Point mutations in a minibinder against a BolA family transcriptional regulator

The target was a BolA family transcriptional regulator from Pseudomonadota.

Target sequence: MTDLSLAQQMHQTLAQRLVPTSLEVLDESAAHAGHAGANGTGFGTHFRVRISSPLFTGKPRVAQHRLVYDSLQEFIDQGVHALAIEVL

Starting binder sequence: MKTVDADFDREKMSKKEIKKEIRRTAKEAKKKGVRVRYIFKKGNSSKLIPTDAAEEVIKEFENLQ

The two are predicted to dock like this:
């Protein structure tokens, strides 16, 4: 039985929904340990997504970021405390 | 309950101005019964802080680079 980390699950979901040309999902929770919302384990609370996708073409930056946020809503609902997006 | 996005451009507003607007936005949202997603933009990047508790949002915002 293979257990995917939350970052790996987010990566898989983005790959399926946005068909990116470049995609990286980074768990930055350890850099935020001790902040509000930290869960004390150093995992699963703060993420950065670096992404490029042909689906962004012709859309303003706000719409591009919202595609990512909307694709990840189920993870946000699970308790992601901060989600950073970098559109490449 | 309706959710609305609040966008703040970190290149156009100071940190002090943004913190003031977060608090104002939270008061307005409470009056209207809507939830707010706080989105902080800088160039090609943005960060969403999904809590709508204003002081938690401010704390996370202060940790942005």
């Amino acid at each position: 039985m293979t257990d995917l980390s939350l970052a790996q699950q987010m990566h898989q979901t983005l790959a399926q929904r946005l068909v990116p040309t470049s995609l990286e999902v980074l768990d930055e929770s350890a850099a935020h340990a001790g902040h509000a919302g930290a869960n004390g384990t150093g995992f699963g609370t703060h993420f950065r997504v670096r992404i490029s996708s042909p689906l962004f073409t012709g859309k303003p930056r706000v719409a591009q970021h919202r595609l990512v946020y909307d694709s990840l809503q189920e993870f946000i609902d699970q308790g992601v405390h901060a989600l950073a997006i970098e559109v490449l | 309950m309706k959710t609305v996005d609040a966008d703040f451009d970190r290149e156009k507003m100071s940190k002090k101005e943004i913190k003031k607007e977060i608090r104002r936005t939270a008061k307005e949202a409470k009056k209207k019964g809507v939830r707010v997603r706080y989105i902080f933009k800088k160039g090609n990047s943005s960060k969403l802080i999904p809590t709508d508790a204003a002081e938690e949002v401010i704390k996370e915002f202060e940790n942005l680079q």

All structures were modeled, and the effects on binding are predictions that have not been tested by experiment.

1. K41F replaced Lys41 in the binder's second strand. The starting design could not be placed reliably on the target, so this lysine had no assignable contacts. The mutant ranked far higher and became the running best. Phe41 lay against Arg61, Val62 and His65 on a target helix, where its broad ring probably anchored the binder by covering their nonpolar surfaces.

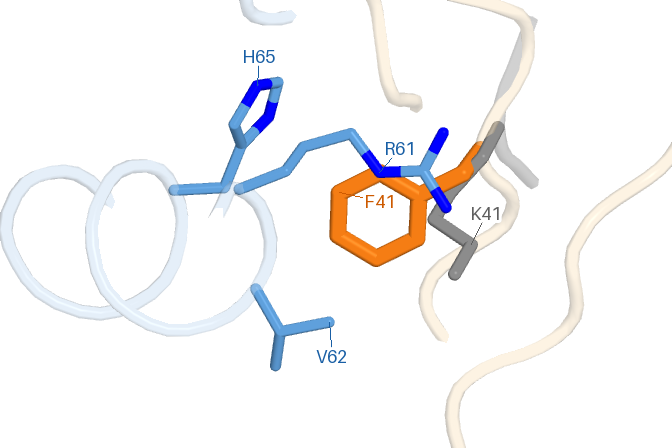
K41F beside target Arg61, Val62 and His65, with the old side chain in gray, the new one in orange and target residues in blue. In every panel, a dashed line is a polar contact in that particular model; the text counts only contacts that most of the models share.

2. T51L changed binder Thr51, a loop residue with no consistent partner on the target. The ranking was essentially unchanged, and the mutation was not kept. Leu51 grazed target His81, and binder Pro50 gained contact with target Ile76, but these additions were apparently too marginal to matter.

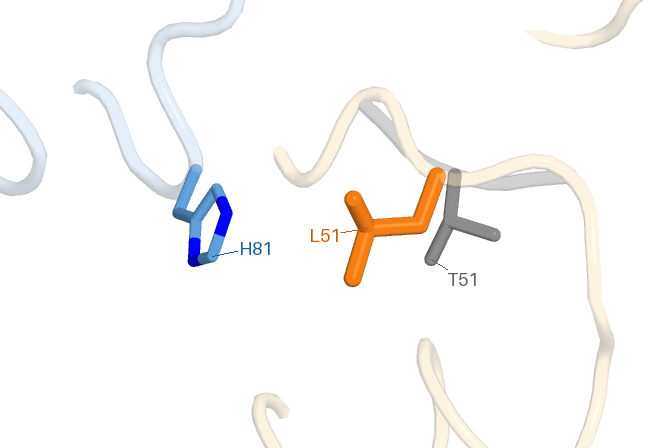
T51L beside target His81.

3. S46L altered Ser46 in the binder's third strand, which hydrogen-bonded to target His65 and Tyr69 and paired its backbone with that of target Ile85. This mutant ranked far lower than the running best and was set aside. It had no dependable binding orientation. Leucine lacks the hydroxyl and was probably too bulky to fit where the strand met the target helix.

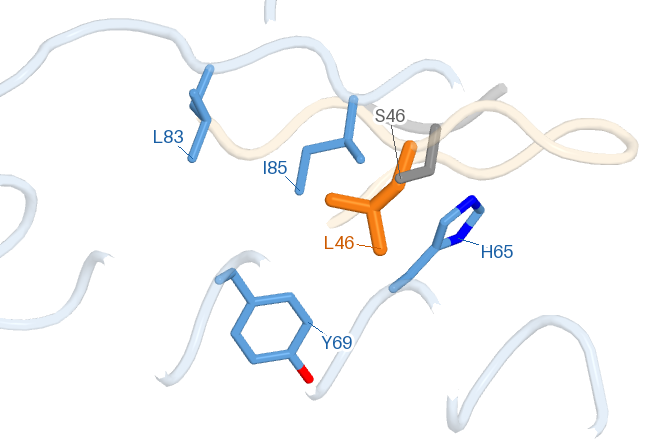
S46L among target His65, Tyr69, Leu83 and Ile85.

4. I39V shortened binder Ile39, which rested against target Tyr69 from the second strand. The mutant ranked about level with the running best, so isoleucine stayed. Val39 still reached the tyrosine, suggesting that the extra carbon contributed little.

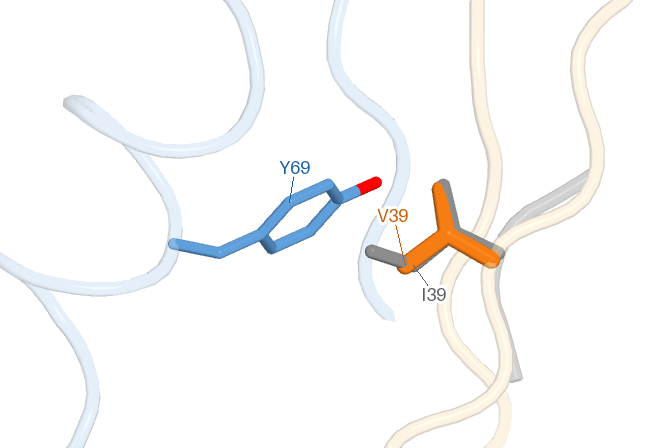
I39V next to target Tyr69.

5. R37T replaced binder Arg37, a second-strand residue that formed a salt bridge with target Asp70 and a hydrogen bond with target Gln73. The result ranked lower and was not retained. Thr37 touched target Tyr69 instead, while binder Ser46 lost its backbone hydrogen bond to that tyrosine and binder Asn44 gained contact with target Val87. The likely cost was the loss of polar interactions that a short, uncharged side chain could not reproduce.

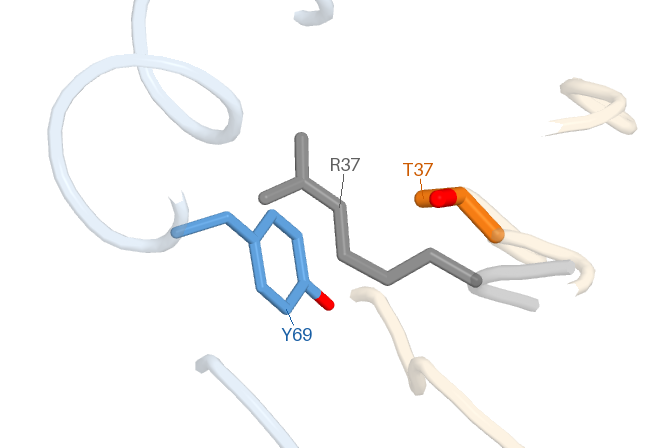
R37T near target Tyr69, with the old binder superimposed on the new pose.

6. S45Y enlarged Ser45 in the binder's third strand, which only brushed target His65, Ile85 and Glu86. The rank held about steady, and the running best stood. Tyr45 lay against Arg48 and Ala84 on the target's strands, but covering this partly charged surface with a ring seemed to offer no net benefit.

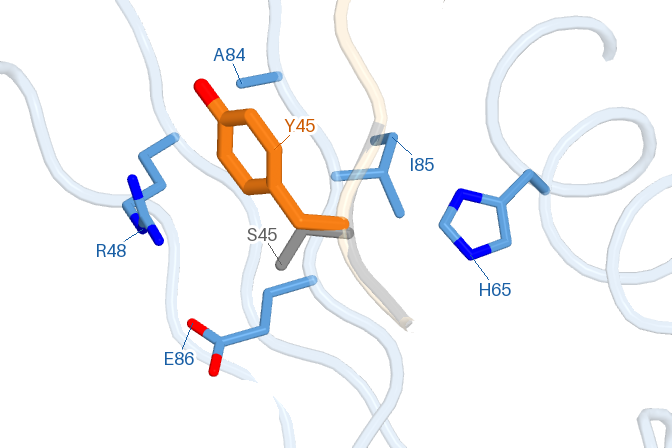
S45Y with target Arg48, His65, Ala84, Ile85 and Glu86.

7. R37I put isoleucine in place of binder Arg37, the partner of target Asp70 and Gln73. The mutant ranked far lower and was discarded. The binder could no longer be positioned with confidence. Like threonine, isoleucine cannot form the salt bridge, and its wholly nonpolar side chain may have suited these polar neighbors even less.

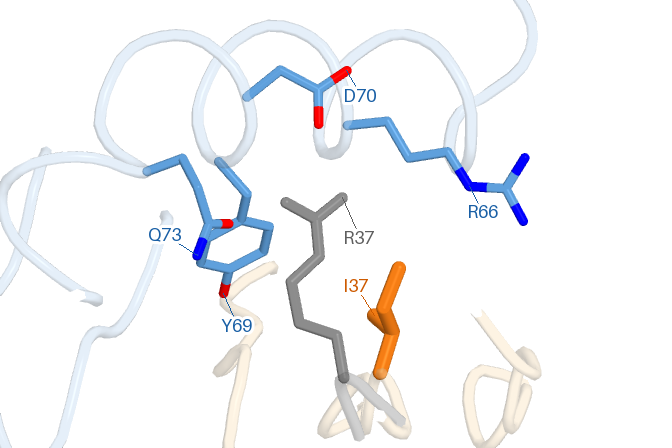
R37I near target Arg66, Tyr69, Asp70 and Gln73, with the mutant superimposed on the earlier design's pose.

8. F41R exchanged binder Phe41, which covered target Arg61, Val62 and His65, for arginine. It ranked lower, and phenylalanine remained. Arg41 touched only Val62, and the salt bridges from binder Asp7 to target Arg66 and from binder Asp9 to target Arg61 disappeared. A flexible, positive side chain was probably a poor substitute for a ring on this arginine-bearing helix.

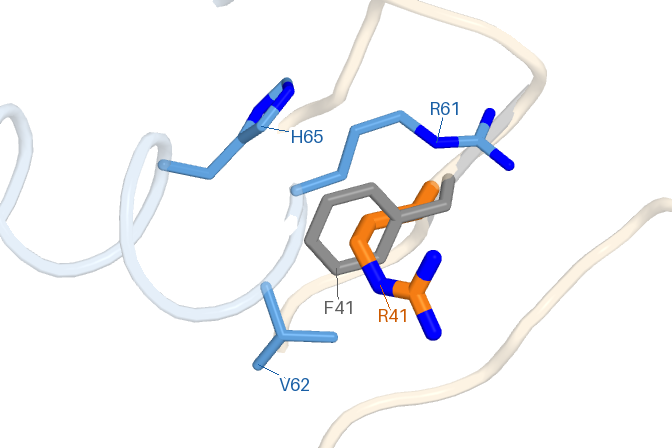
F41R beside target Arg61, Val62 and His65.

9. L48I changed Leu48 in the binder's third strand. Its side chain contacted target Tyr69 and Ile76, and its backbone hydrogen-bonded to target Tyr69 and Leu83. The mutant ranked much the same as the running best and was not adopted. Ile48 touched Tyr69 and Leu83 and kept the backbone pairing with Leu83, though not the Ile76 contact or the bond to Tyr69. The site appeared to tolerate a different aliphatic shape of the same size.

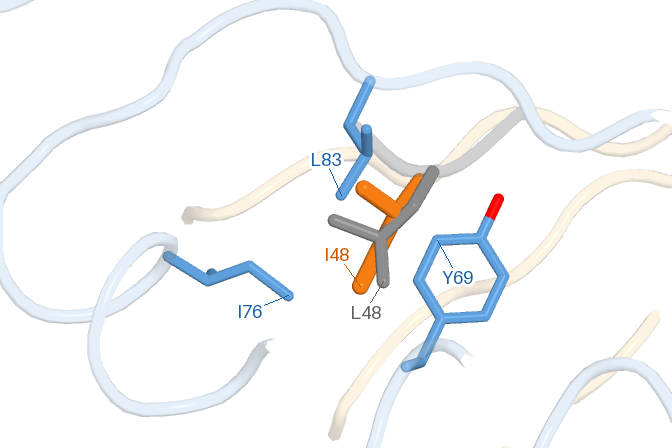
L48I among target Tyr69, Ile76 and Leu83.

10. F41I substituted isoleucine for the binder ring that spanned target Arg61, Val62 and His65. The mutant ranked lower and was dropped. Ile41 reached only Val62, and binder Asp9 lost its salt bridge to target Arg61, although new hydrogen bonds linked binder Asn44 to target Val87 and binder Lys47 to target Tyr69. Since lysine, arginine and isoleucine all trailed phenylalanine, the breadth of the ring probably mattered as well as its hydrophobicity.

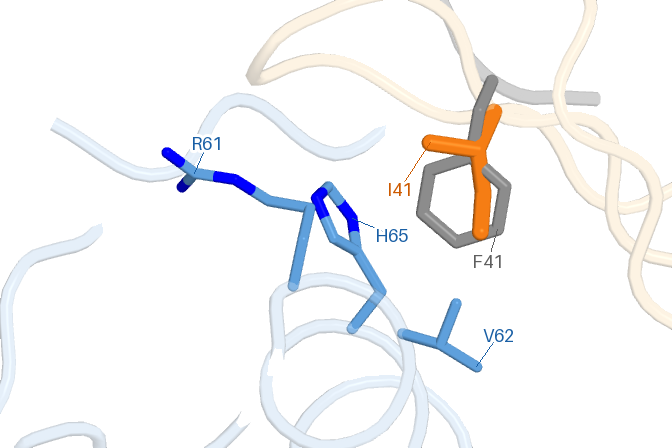
F41I beside target Arg61, Val62 and His65.

11. S46E placed glutamate at binder Ser46, the hydrogen-bonding partner of target His65, Tyr69 and Ile85. It ranked far lower, so serine was retained. No reliable arrangement of the complex emerged. That both a charged and a nonpolar replacement fared badly suggested a tight space suited to a small hydroxyl side chain.

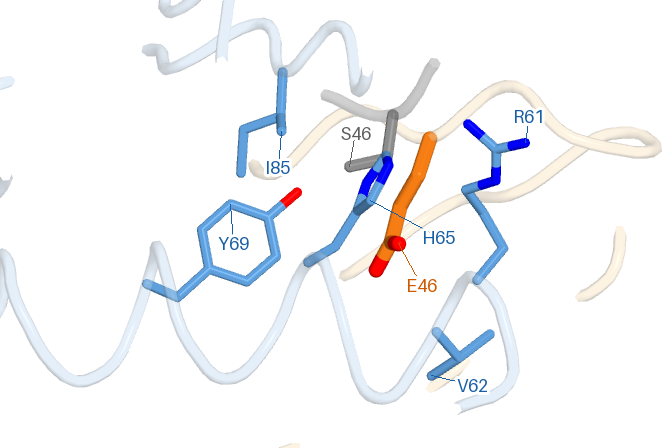
S46E with target Arg61, Val62, His65, Tyr69 and Ile85.

12. S45E placed glutamate at binder Ser45, which made only glancing contact with target His65, Ile85 and Glu86. The mutant ranked higher, making K41F+S45E the running best. Glu45 formed a salt bridge with target Arg48 and lay against target Glu86. Attraction to the arginine presumably outweighed repulsion from the neighboring carboxylate.

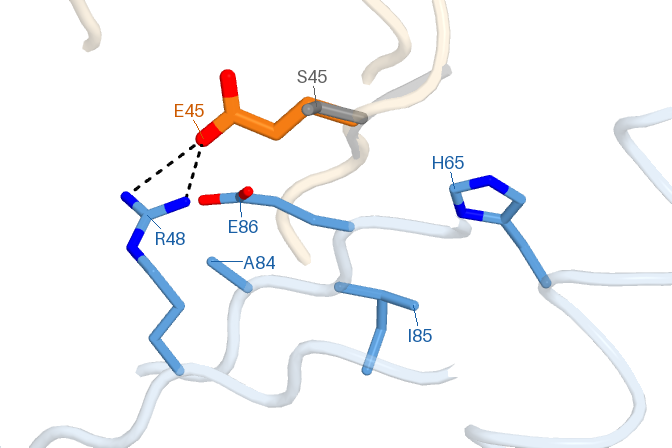
S45E with target Arg48, His65, Ala84, Ile85 and Glu86.

13. L48R introduced a charge at binder Leu48, which sat against target Tyr69 and Ile76. This mutant ranked lower and was not carried forward. The new arginine kept both contacts and the backbone pairing with target Leu83, and it hydrogen-bonded to the backbone of target Val80, but its own backbone bond to Tyr69 was absent. Holding a charge in these largely nonpolar surroundings probably cost more than the new bond returned.

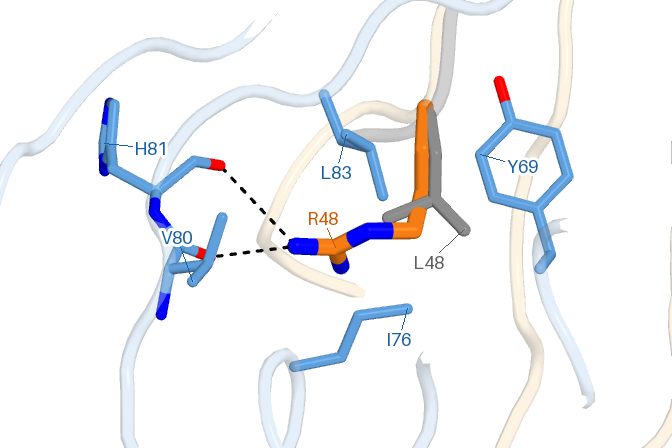
L48R among target Tyr69, Ile76, Val80, His81 and Leu83.

14. T51L was made again, now on K41F+S45E, where binder Thr51 still had no persistent target contact. The mutant ranked higher, and K41F+S45E+T51L became the running best. Leu51 had no persistent contact either, and binder Asp5 lost its contact with target Arg66. The contacts did not explain the gain, or why it differed from the result in mutant 2.

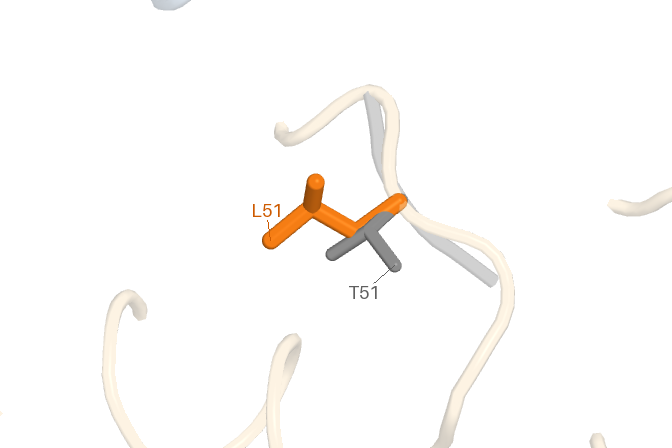
T51L, with no target residue near enough to be drawn.

15. K47T replaced Lys47 in the binder's third strand, which touched target Ala84 and held its positive charge near target Arg48. The ranking hardly moved, and lysine stayed. Thr47 kept the Ala84 contact without the charge. Binder Asp5, Pro50 and Leu51 gained contacts with target Arg66, Val80 and His81, respectively, while binder Asn44 lost a backbone hydrogen bond to target His65. These changes may have been minor or may have offset one another.

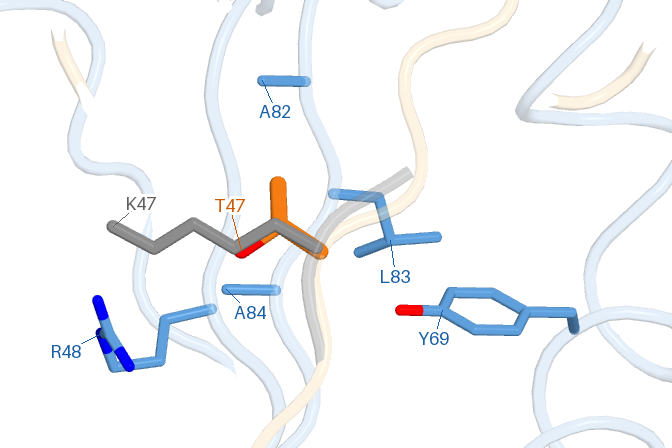
K47T with target Arg48, Tyr69, Ala82, Leu83 and Ala84.

16. L48W put tryptophan at binder Leu48, which contacted target Tyr69 and Ile76 and paired with the backbone of target Leu83. It ranked far lower than the running best and was set aside. Trp48 preserved those interactions and also reached target Gln73, so no lost contact accounted for the drop. Taken with the isoleucine and arginine mutants, it suggested a site that accommodated larger side chains poorly.

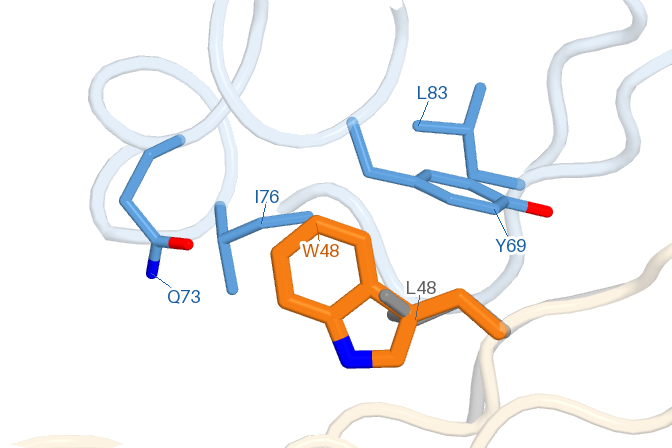
L48W among target Tyr69, Gln73, Ile76 and Leu83.

17. E45Y replaced binder Glu45, which formed a salt bridge with target Arg48 and touched target Glu86. The mutant ranked far lower, and glutamate was kept. Tyr45 rested on target Arg48 and Ala84, as in mutant 6, without a salt bridge. Because tyrosine had only matched serine, the advantage of glutamate most likely came from its charge.

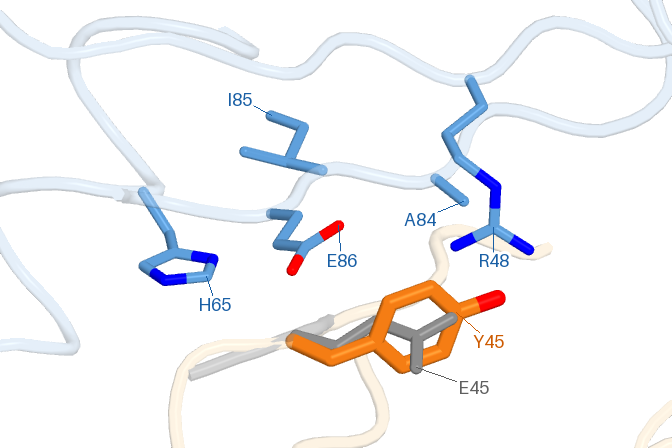
E45Y with target Arg48, His65, Ala84, Ile85 and Glu86.

18. S46L was repeated on K41F+S45E+T51L, where binder Ser46 still hydrogen-bonded to target His65, Tyr69 and Ile85. It ranked far lower, leaving the running best unchanged. Leu46 kept the backbone pairing with Ile85 and touched His65 and Tyr69, but hydrogen-bonded to neither. Binder Phe41 lost contact with target Arg61 and Val62, and binder Asp9 lost its salt bridge to Arg61. New contacts from binder Leu51 to target His81 and from binder Glu60 to target His46 did not compensate. The larger side chain probably shifted the binder away from its anchor on the helix.

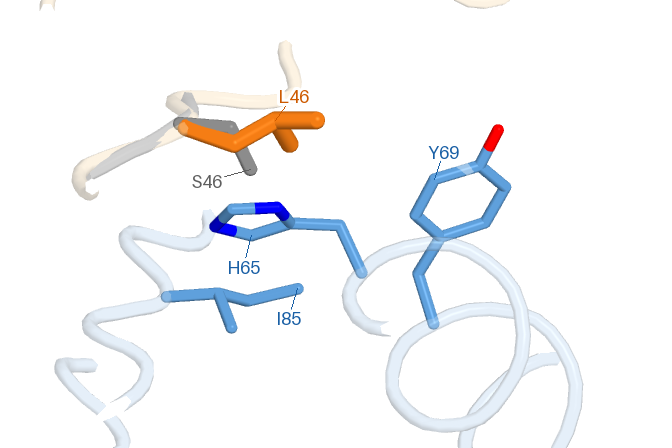
S46L among target His65, Tyr69 and Ile85.

The best design overall was K41F+S45E+T51L, which ranked far higher than the start and had a confidently predicted interface.

Final binder sequence: MKTVDADFDREKMSKKEIKKEIRRTAKEAKKKGVRVRYIFFKGNESKLIPLDAAEEVIKEFENLQ

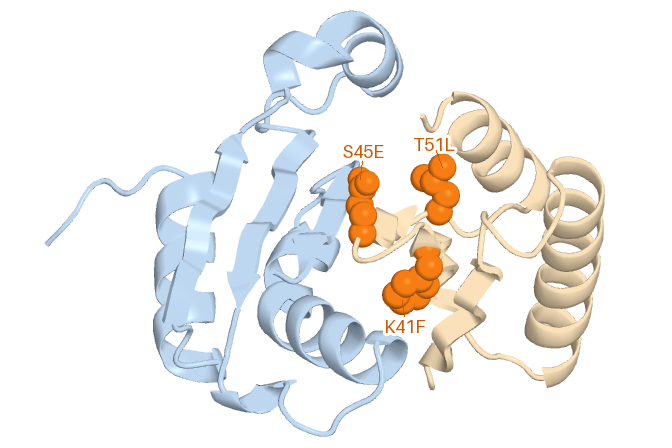
The whole final complex, with the target in pale blue, the binder in pale orange and the side chains changed by K41F+S45E+T51L as orange spheres.

Against this target, the predictions favored a binder whose third strand paired with the target backbone at Leu83 and Ile85 while its second strand covered the adjacent helix. On the second strand, they favored phenylalanine at position 41 over target Arg61, Val62 and His65, isoleucine or valine at 39 against target Tyr69, and arginine at 37 to reach target Asp70 and Gln73. On the third, they favored glutamate at 45 opposite target Arg48, a small serine at 46 bonded to target His65 and Tyr69, and leucine or isoleucine at 48. Binder Leu51 helped in one background for no evident reason, and position 47 accepted lysine or threonine. The predictions disfavored bulk at binder position 46, tryptophan or arginine at 48, loss of the ring at 41, and loss of the salt bridges made by 37 and 45.